Scientist: What is the target?

Colleague: An acyl carrier protein from Lentisphaerota, possibly just one domain of it. The site spans short helices and neighbouring loops, with a mix of charged and hydrophobic side chains.

Scientist: The binder is an antibody Fv, and these are the sequences we start from.

Target: MTREEIIAEINSIFVEQFELDPAELTAEKKIFDDLGLDSLDIVDLMIGLQRKFGIPLRQNEEIRKIVTLGDVYEFFVKLAKERPEFAANLKK

Starting design: VH: DVQLQESGPSLVKPSQTLSLTCSVTGDSISGQAWSWIRKFPGNRLEYMGFVVGTWFFFYNPSLKSRISITRDTSKNQYYLDLNSVTTEDTATYYCANLRNGYWGQGTLVTVSA VL: DIVLTQSPATLSVTPGNSVSLSCRASQSINEALHWYQQKSHESPRLLIKYASESISGIPSRFSGSGSGTDFTLSINSVETEDFGMYFCQQNKDFLTTFGGGTKLEIK

The two are predicted to dock like this:
């Protein structure tokens, strides 16, 4: 998958799961402060992603450093490079 | 009905590892976040961290080099390991599912020589 | 860390009267603020979630309000079983924090 395809899939999940306006999803938006999500919303997202793709994800310090939607994009782009099976499973 | 129950030693010596078990009944621990919280003498609460499965966890940065939270789905249990304890780790330890507001009864652990 | 400051530390009340407990956050936490009751030797009991959402099985005399940094738990017509500790908890980010508590005691 291309970078743009990964971003589009991530945005689709945010819109569906959190009922966010697609026009408001930009890289500089802060997950908690600008998008109004809390820590349980992120936990639910990660559980849903793991359940959907069946890929064991190993959390590391990078997840705790996520502040913006752009940080989420870069995390998944990196994951898709390191774990090609994840990119093959990430679809609507 | 979901119930959580802490178990483990009530007395631990300084420099040892504090190990606790949370047994969960009435629901599977799979697919949910499970937390440890402690209450110090004087009623101050400190969030220690959570685990989801083997792959998603968060640890309070004040504890990150000393703490490990793990689980065993076949026993429907999750665990706390806190390394290198001091008397400042004396507290009542709770296991909890914060999504639903479920807490165990708490277990007092005293760290003393 | 997001600091939660509860006031007052102790609140003495005659049963039948109403009270309000305050929780103030050091930065905006939107509505990610939850209220618990804890009596001696018991596990914490969730009273209110997300500032104002009721919990099944909790008496309607408990209600919550607020957003951003200022939050209030109200207890209408306090009953003798209501005495104990009350604390707030926030989960705006992964590092959950708790307030220092308000002790509700009989006057």
């Amino acid at each position: 998958m291309t970078r743009e395809e990964i971003i589009a899939e991530i945005n689709s999940i945010f819109v569906e799961q959190f009922e966010l306006d697609p026009a408001e999803l930009t890289a500089e938006k802060k997950i908690f402060d600008d998008l109004g999500l809390d820590s349980l919303d992120i936990v639910d997202l990660m559980i849903g992603l793991q359940r959907k793709f069946g890929i064991p994800l190993r959390q590391n310090e990078e997840i705790r450093k996520i502040v913006t939607l752009g940080d989420v994009y870069e995390f998944f782009v990196k994951l898709a490079k390191e774990r090609p099976e994840f990119a093959a499973n990430l679809k609507k | 009905d979901v119930q959580l129950q802490e178990s483990g030693p009530s007395l631990v010596k300084p420099s040892q590892t504090l190990s606790l078990t949370c047994s969960v009944t009435g629901d599977s621990i799979s697919g949910q976040a499970w937390s440890w919280i402690r209450k110090f003498p004087g009623n101050r609460l400190e969030y220690m961290g959570f685990v989801v499965g083997t792959w998603f966890f968060f640890y309070n940065p004040s504890l990150k080099s000393r703490i490990s939270i793990t689980r065993d789905t076949s026993k429907n249990q999750y665990y706390l390991d806190l390394n290198s304890v001091t008397t400042e780790d004396t507290a009542t330890y709770y296991c909890a599912n914060l999504r639903n507001g479920y807490w165990g009864q708490g277990t007092l652990v005293t760290v003393s020589a | 860390d997001i600091v939660l400051t509860q006031s007052p530390a102790t609140l003495s009340v005659t049963p039948g009267n109403s009270v309000s407990l305050s929780c103030r956050a050091s930065q905006s936490i939107n509505e990610a603020l939850h209220w618990y009751q804890q009596k001696s030797h018991e596990s914490p009991r969730l009273l209110i979630k997300y500032a104002s959402e009721s919990i099944s099985g909790i008496p309607s005399r408990f209600s919550g309000s607020g957003s951003g940094t200022d939050f209030t738990l109200s207890i209408n017509s306090v009953e003798t079983e209501d005495f104990g500790m009350y604390f707030c908890q926030q989960n705006k980010d992964f590092l959950t924090t708790f307030g220092g508590g308000t002790k509700l005691e009989i006057k």

How should I read the results?

Colleague: Every structure and verdict is a prediction of the interface, with no experiment behind it. Numbering runs sequentially along each chain, without an antibody scheme. Binder residues carry HC or LC, for heavy or light chain, and the others are the target's. Each candidate is built on the best so far, the working design, and compared with it.

Scientist: What does LC N91D do?

Colleague: It is inferior by the score. LC Asn91, in CDR-L3, lies against Asp38 and hydrogen bonds to Ser39 through its backbone. Aspartate keeps those bonds and adds contact with Leu40, but puts a negative charge beside Asp38. Repulsion is the likely cost.

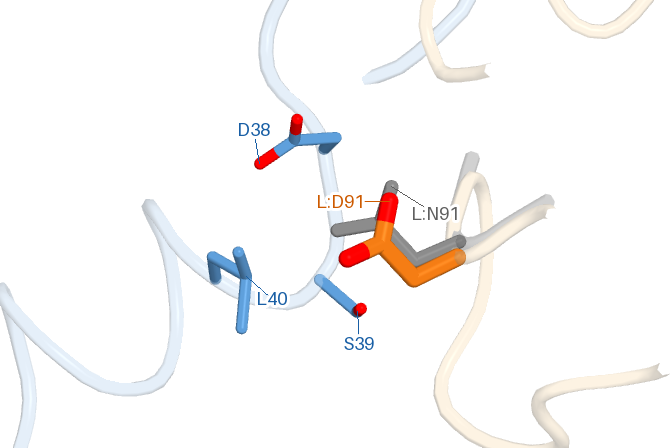
LC N91D near target Asp38, Ser39 and Leu40, with the old side chain gray, the new one orange and target residues blue. The close-ups each come from a single predicted structure, whose polar contacts are dashed; only those that persist from model to model count as bonds in the text.

Scientist: And HC R99N?

Colleague: That swap is predicted to be harmful. HC Arg99, in CDR-H3, forms a salt bridge with Asp44, rests on Leu40 and hydrogen bonds to its backbone. With asparagine, the complex cannot be placed reliably. A short, neutral side chain probably lacks both the reach and the charge for this acidic spot.

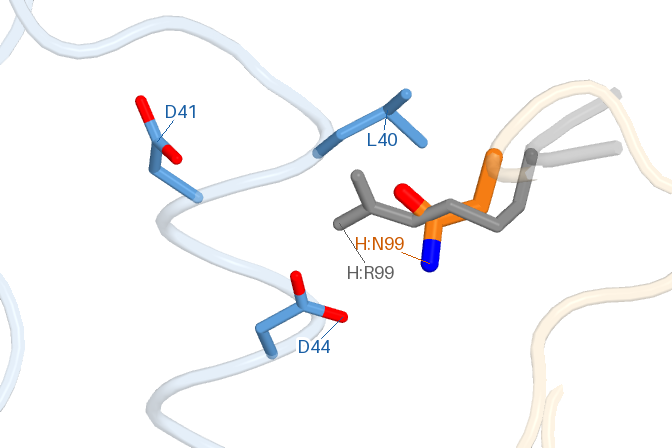
HC R99N with target Leu40, Asp41 and Asp44.

Scientist: How does HC Y59L + LC N30D + LC Y50F fare?

Colleague: By the score it is inferior, and its binding mode is uncertain. Beforehand, HC Tyr59 only grazes Arg64, and LC Asn30 grazes Phe32 and Gly36. LC Tyr50, in CDR-L2, hydrogen bonds to Asp38, which phenylalanine cannot do without a hydroxyl. That loss is a plausible cause, though the swaps cannot be separated.

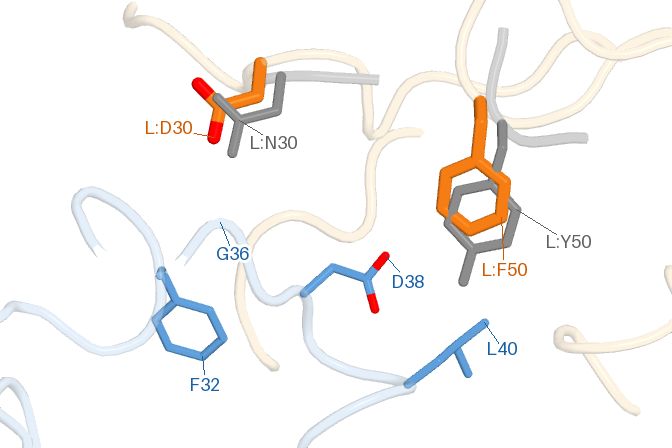
LC Y50F and LC N30D with target Phe32, Gly36, Asp38 and Leu40.

Scientist: What about HC F58W + HC Y59K + LC N91D?

Colleague: It is far inferior by the score, with no dependable pose. HC Phe58, in CDR-H2, originally leans on Arg64, so the swaps put a larger ring and a positive charge near that arginine. LC N91D alone costs less, which suggests that one or both HC swaps add to the damage.

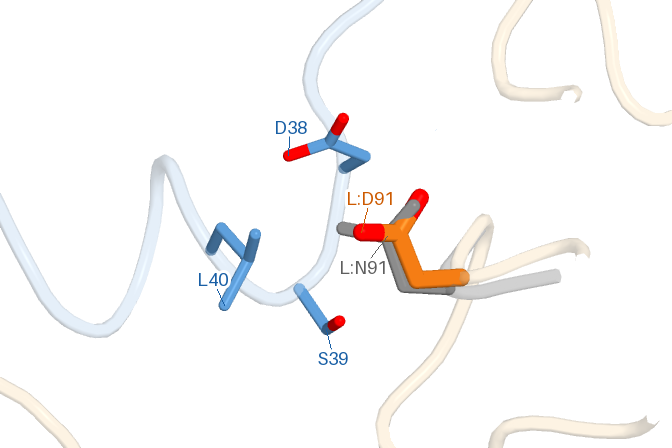
LC N91D with target Asp38, Ser39 and Leu40.

Scientist: Suppose the candidate is HC G31D + HC F56Y + LC Y50W.

Colleague: The combination is predicted to be harmful. HC Asp31, in CDR-H1, makes a salt bridge with Arg51 where glycine only brushed Ile47, and HC Arg99 gains one with Asp41. But HC Tyr56 loses the phenylalanine's contact with Val43, and LC Trp50 sits on Asp38 without the tyrosine's hydrogen bond. Those losses may outweigh the new charge pairs. The starting design is still the working design.

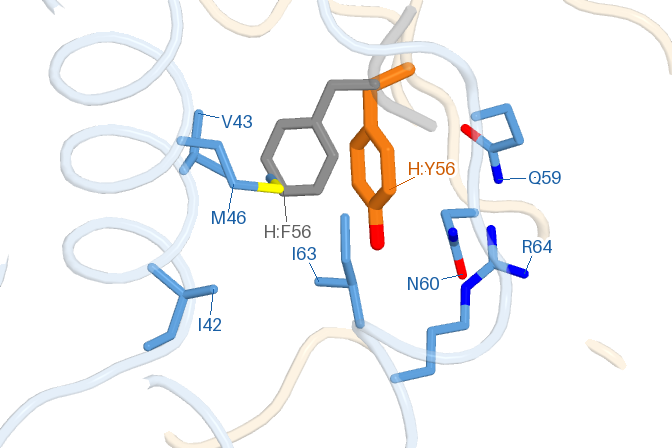
HC F56Y with target Ile42, Val43, Met46, Gln59, Asn60, Ile63 and Arg64.

Scientist: And HC G31D + HC A33Q + HC F56M?

Colleague: This candidate is superior by the score and becomes the working design. HC Gln33 reaches from CDR-H1 to lie on Val43, which alanine scarcely met. HC Met56 keeps the phenylalanine's contacts with Val43, Met46 and Ile63, while giving up Gln59. HC Asp31 only skims Ile47 and Arg51, and LC Lys92 gains a backbone hydrogen bond with Ser39. A better fit around the hydrophobic patch could explain the gain, but no single swap can claim it.

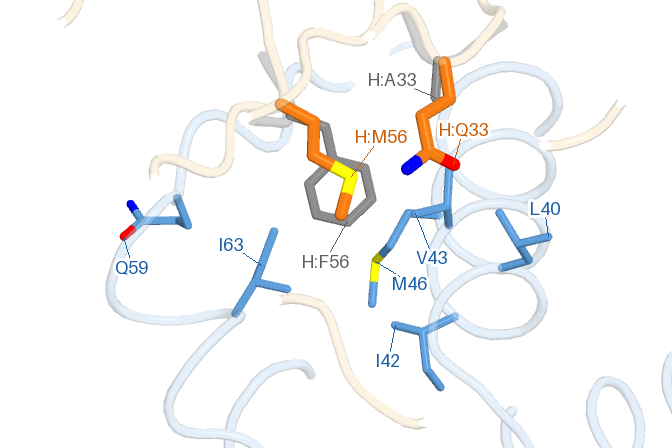
HC F56M and HC A33Q with target Leu40, Ile42, Val43, Met46, Gln59 and Ile63.

Scientist: What happens with HC D31K?

Colleague: Reversing the charge is predicted to be harmful. Lysine still brushes Ile47 but loses the aspartate's light contact with Arg51, and HC Phe57 comes off Asn60. The arginine presumably prefers a negative neighbour to a positive one.

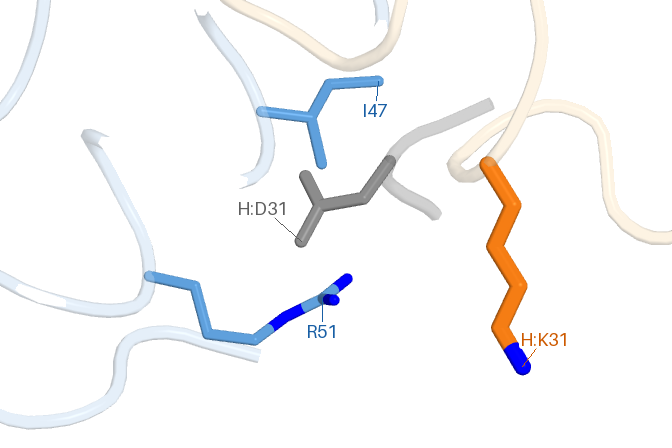
HC D31K with target Ile47 and Arg51.

Scientist: How about HC F50L + HC V52L + LC A32D?

Colleague: Together they are inferior by the score. In CDR-H2, HC Leu50 hardly reaches Val43, which the phenylalanine covered, while HC Leu52 adds Val43 to the valine's contact with Ile47. The neighbours shift: HC Gln33 gains Leu40, but HC Trp55 loses Ile47 and HC Met56 loses Val43. In CDR-L1, LC Asp32 presses a like charge against Asp38. Either the altered packing or that repulsion could be responsible.

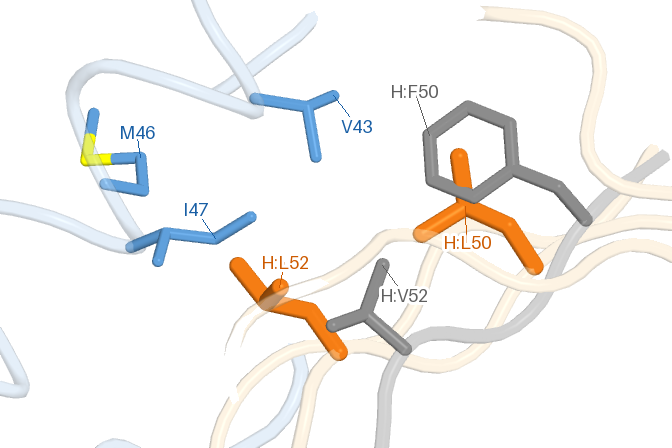
HC V52L and HC F50L with target Val43, Met46 and Ile47.

Scientist: Does LC D93M change anything?

Colleague: It is predicted to be harmless, with no real gain, so LC Asp93 stays. Both residues touch Phe32 and hydrogen bond to Ser39 through the backbone. This CDR-L3 position seems to contribute mainly through its main chain.

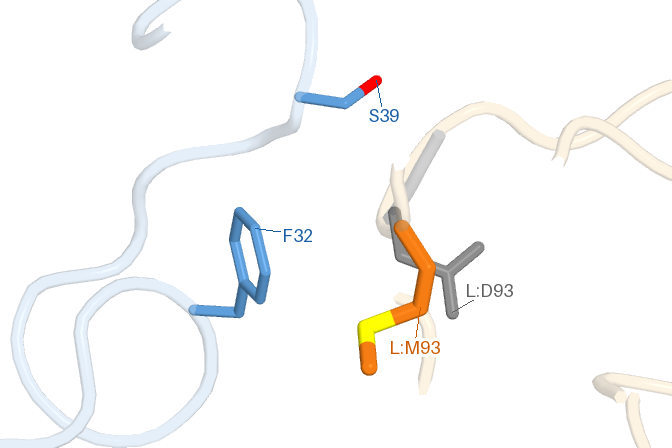
LC D93M with target Phe32 and Ser39.

Scientist: What of HC F57L + HC R99K + LC F94L?

Colleague: The score puts it about level, and the working design is unchanged. HC Lys99 keeps the Asp44 salt bridge and the Leu40 contact, consistent with that position needing a long, positive side chain. HC Leu57 trades Asn60 for contacts with Leu57 and Gln59 and a backbone bond to Arg58. LC Leu94 holds Ser39 and Ile63 but loses Ile42 and Arg64. Gains and losses may cancel.

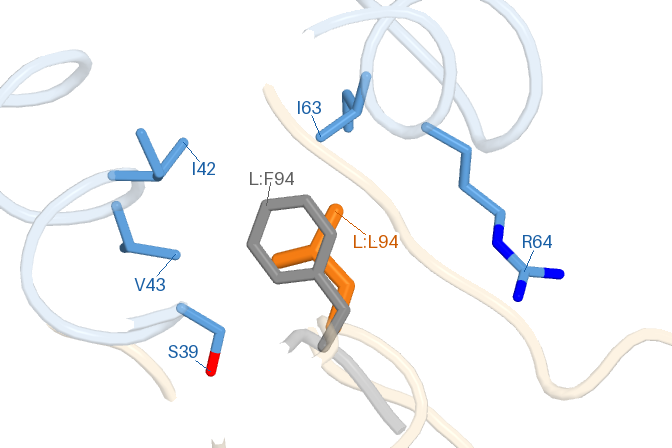
LC F94L with target Ser39, Ile42, Val43, Ile63 and Arg64.

Scientist: And HC D31G + HC F50S + HC M56A?

Colleague: This set is predicted to be harmful. HC Gly31 skims the same residues as the aspartate did. HC Ser50, however, lets go of Val43, and HC Ala56 only grazes Met46 and Leu57, where methionine covered Val43, Met46 and Ile63. HC Trp55 also slips off Met46 and Ile47. The smaller side chains probably leave the hydrophobic patch poorly buried.

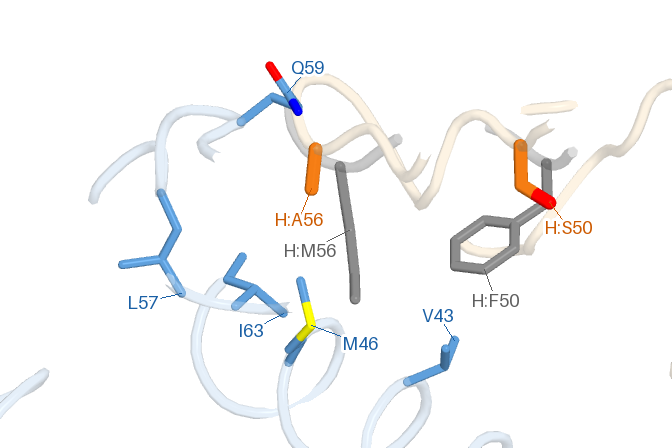
HC M56A and HC F50S with target Val43, Met46, Leu57, Gln59 and Ile63.

Scientist: Where does HC V52I + LC N30E + LC K92R land?

Colleague: It is far inferior by the score, and no trustworthy arrangement emerges. In the working design, HC Val52 sits on Ile47, LC Asn30 hydrogen bonds to the backbone of Phe32, and LC Lys92 contacts Phe32, Asp33 and Ser39. Glutamate could be unwelcome near this acidic stretch, but the contacts don't explain so large a drop.

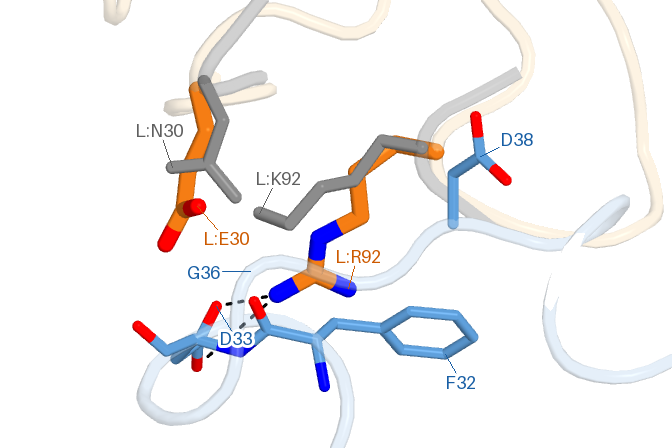
LC K92R and LC N30E with target Phe32, Asp33, Gly36 and Asp38.

Scientist: What does HC W55T do?

Colleague: The swap is predicted to be harmful. HC Trp55, in CDR-H2, spreads across Met46, Ile47, Gln50 and Leu57. Threonine instead hydrogen bonds to the backbone of Leu57 and touches Arg58, while HC Met56 loses Val43. A small polar group apparently cannot replace the broad cover of the indole ring.

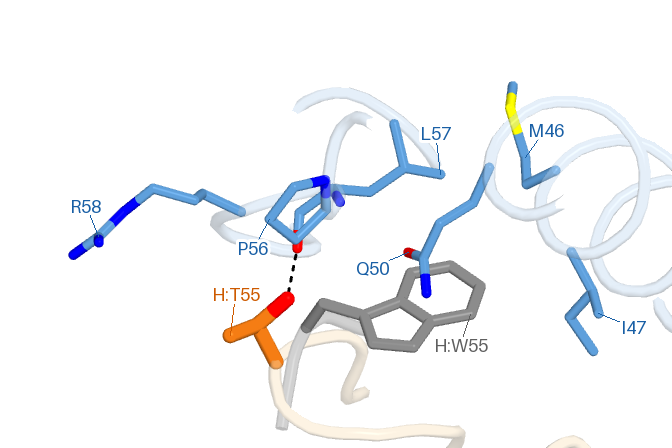
HC W55T with target Met46, Ile47, Gln50, Pro56, Leu57 and Arg58.

Scientist: How does HC F57T + LC N91T + LC T96M compare?

Colleague: It is superior by the score, so all three swaps enter the working design. LC Met96, in CDR-L3, reaches Leu40, where threonine had no lasting contact. LC Thr91 preserves what the asparagine does by this stage, hydrogen bonding to Asp38 and Ser39 and touching Leu40. HC Thr57 exchanges the phenylalanine's hold on Asn60 for a hydrogen bond to Gln59, and HC Arg99 gains a salt bridge with Asp41. Burying more of Leu40 is an attractive explanation, though no candidate isolates it.

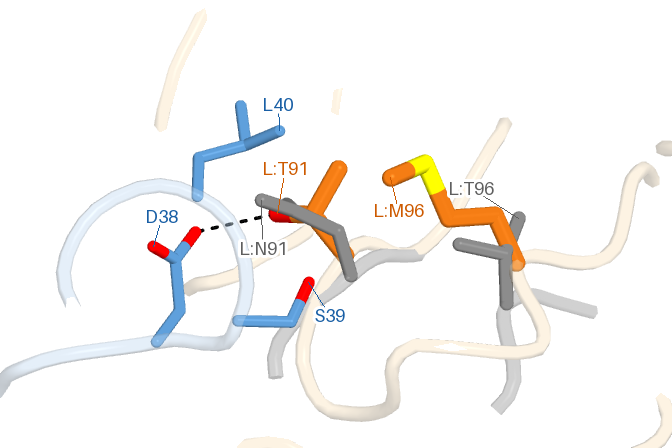
LC N91T and LC T96M with target Asp38, Ser39 and Leu40.

Scientist: And HC F58E?

Colleague: It is predicted to be helpful and is carried forward. Phenylalanine simply rests against Arg64, whereas glutamate forms a salt bridge with it. Nearby, HC Val52 gains Val43 and HC Trp55 trades Gln50 for Ile63, although HC Thr57 loses its bond to Gln59. This swap comes alone, so it earns the credit, most likely through the charge pairing.

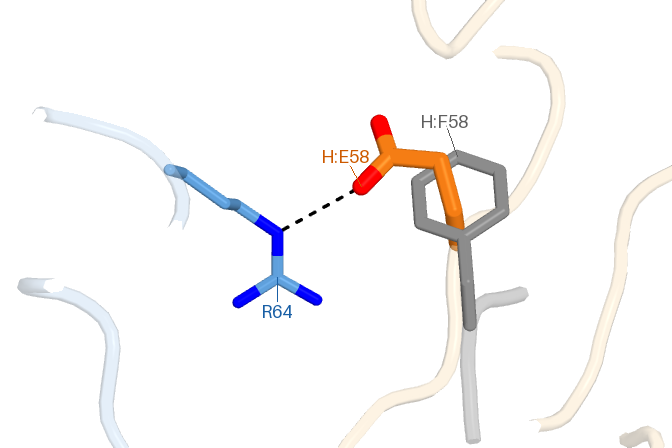
HC F58E with target Arg64.

Scientist: What about LC K92F?

Colleague: The prediction is that it is harmless but no better, so LC Lys92 remains. Both residues lie on Phe32 and share a backbone hydrogen bond with Ser39, though LC Asn30 loses its packing with Phe32. The lysine's earlier salt bridge to Asp33 is already absent from the working design, which may be why its charge is dispensable.

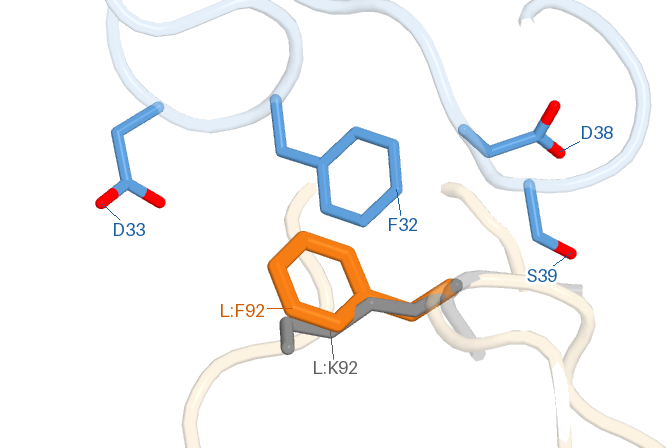
LC K92F with target Phe32, Asp33, Asp38 and Ser39.

Scientist: And LC T91D?

Colleague: By the score, that is inferior. Aspartate keeps the Ser39 bonds and the Leu40 contact, but replaces the threonine's hydrogen bond to Asp38 with a like charge. LC Ala32 comes off Asp38, and a restored salt bridge from LC Lys92 to Asp33 does not compensate. As with LC N91D, repulsion is the probable cause.

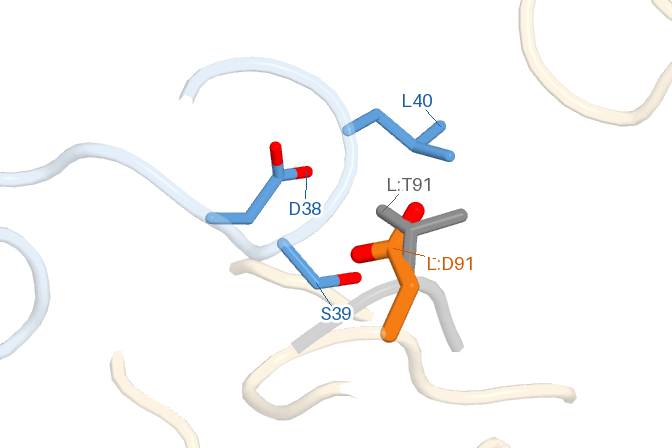
LC T91D with target Asp38, Ser39 and Leu40.

Scientist: Which design is best overall?

Colleague: The one carrying HC G31D + HC A33Q + HC F56M + HC F57T + HC F58E + LC N91T + LC T96M. It is far superior to the start by the score, although confidence in its predicted interface is only moderate.

Final design: VH: DVQLQESGPSLVKPSQTLSLTCSVTGDSISDQQWSWIRKFPGNRLEYMGFVVGTWMTEYNPSLKSRISITRDTSKNQYYLDLNSVTTEDTATYYCANLRNGYWGQGTLVTVSA VL: DIVLTQSPATLSVTPGNSVSLSCRASQSINEALHWYQQKSHESPRLLIKYASESISGIPSRFSGSGSGTDFTLSINSVETEDFGMYFCQQTKDFLMTFGGGTKLEIK

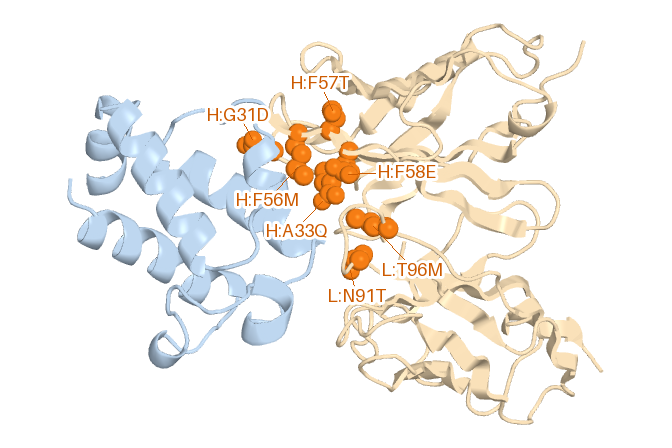
The whole final complex, with the target pale blue, the binder pale orange and side chains that differ from the start as orange spheres.

Scientist: So what does this target want from a binder?

Colleague: The predictions favor hydrophobic cover with matched charges around it. Val43, Met46, Ile47 and Ile63 suit substantial nonpolar side chains, above all HC Trp55, supported by HC Phe50, HC Val52 and HC Met56. HC Gln33 and LC Met96 extend the cover over Val43 and Leu40, though their individual worth is unresolved.

For charge, they favor a long, positive residue at HC 99, facing Asp41 and Asp44, and glutamate at HC 58, facing Arg64. Aspartate is preferred to lysine at HC 31, where it pairs with Arg51 in the final model. Asp38 suits neutral hydrogen bond donors such as LC Tyr50 and LC Thr91. Ser39 is held largely by the CDR-L3 backbone, and LC 92 and LC 93 each tolerate a hydrophobic replacement.

What the predictions disfavor is an acid beside Asp38, a positive charge beside Arg51, a short neutral residue at HC 99, and smaller side chains over the hydrophobic patch.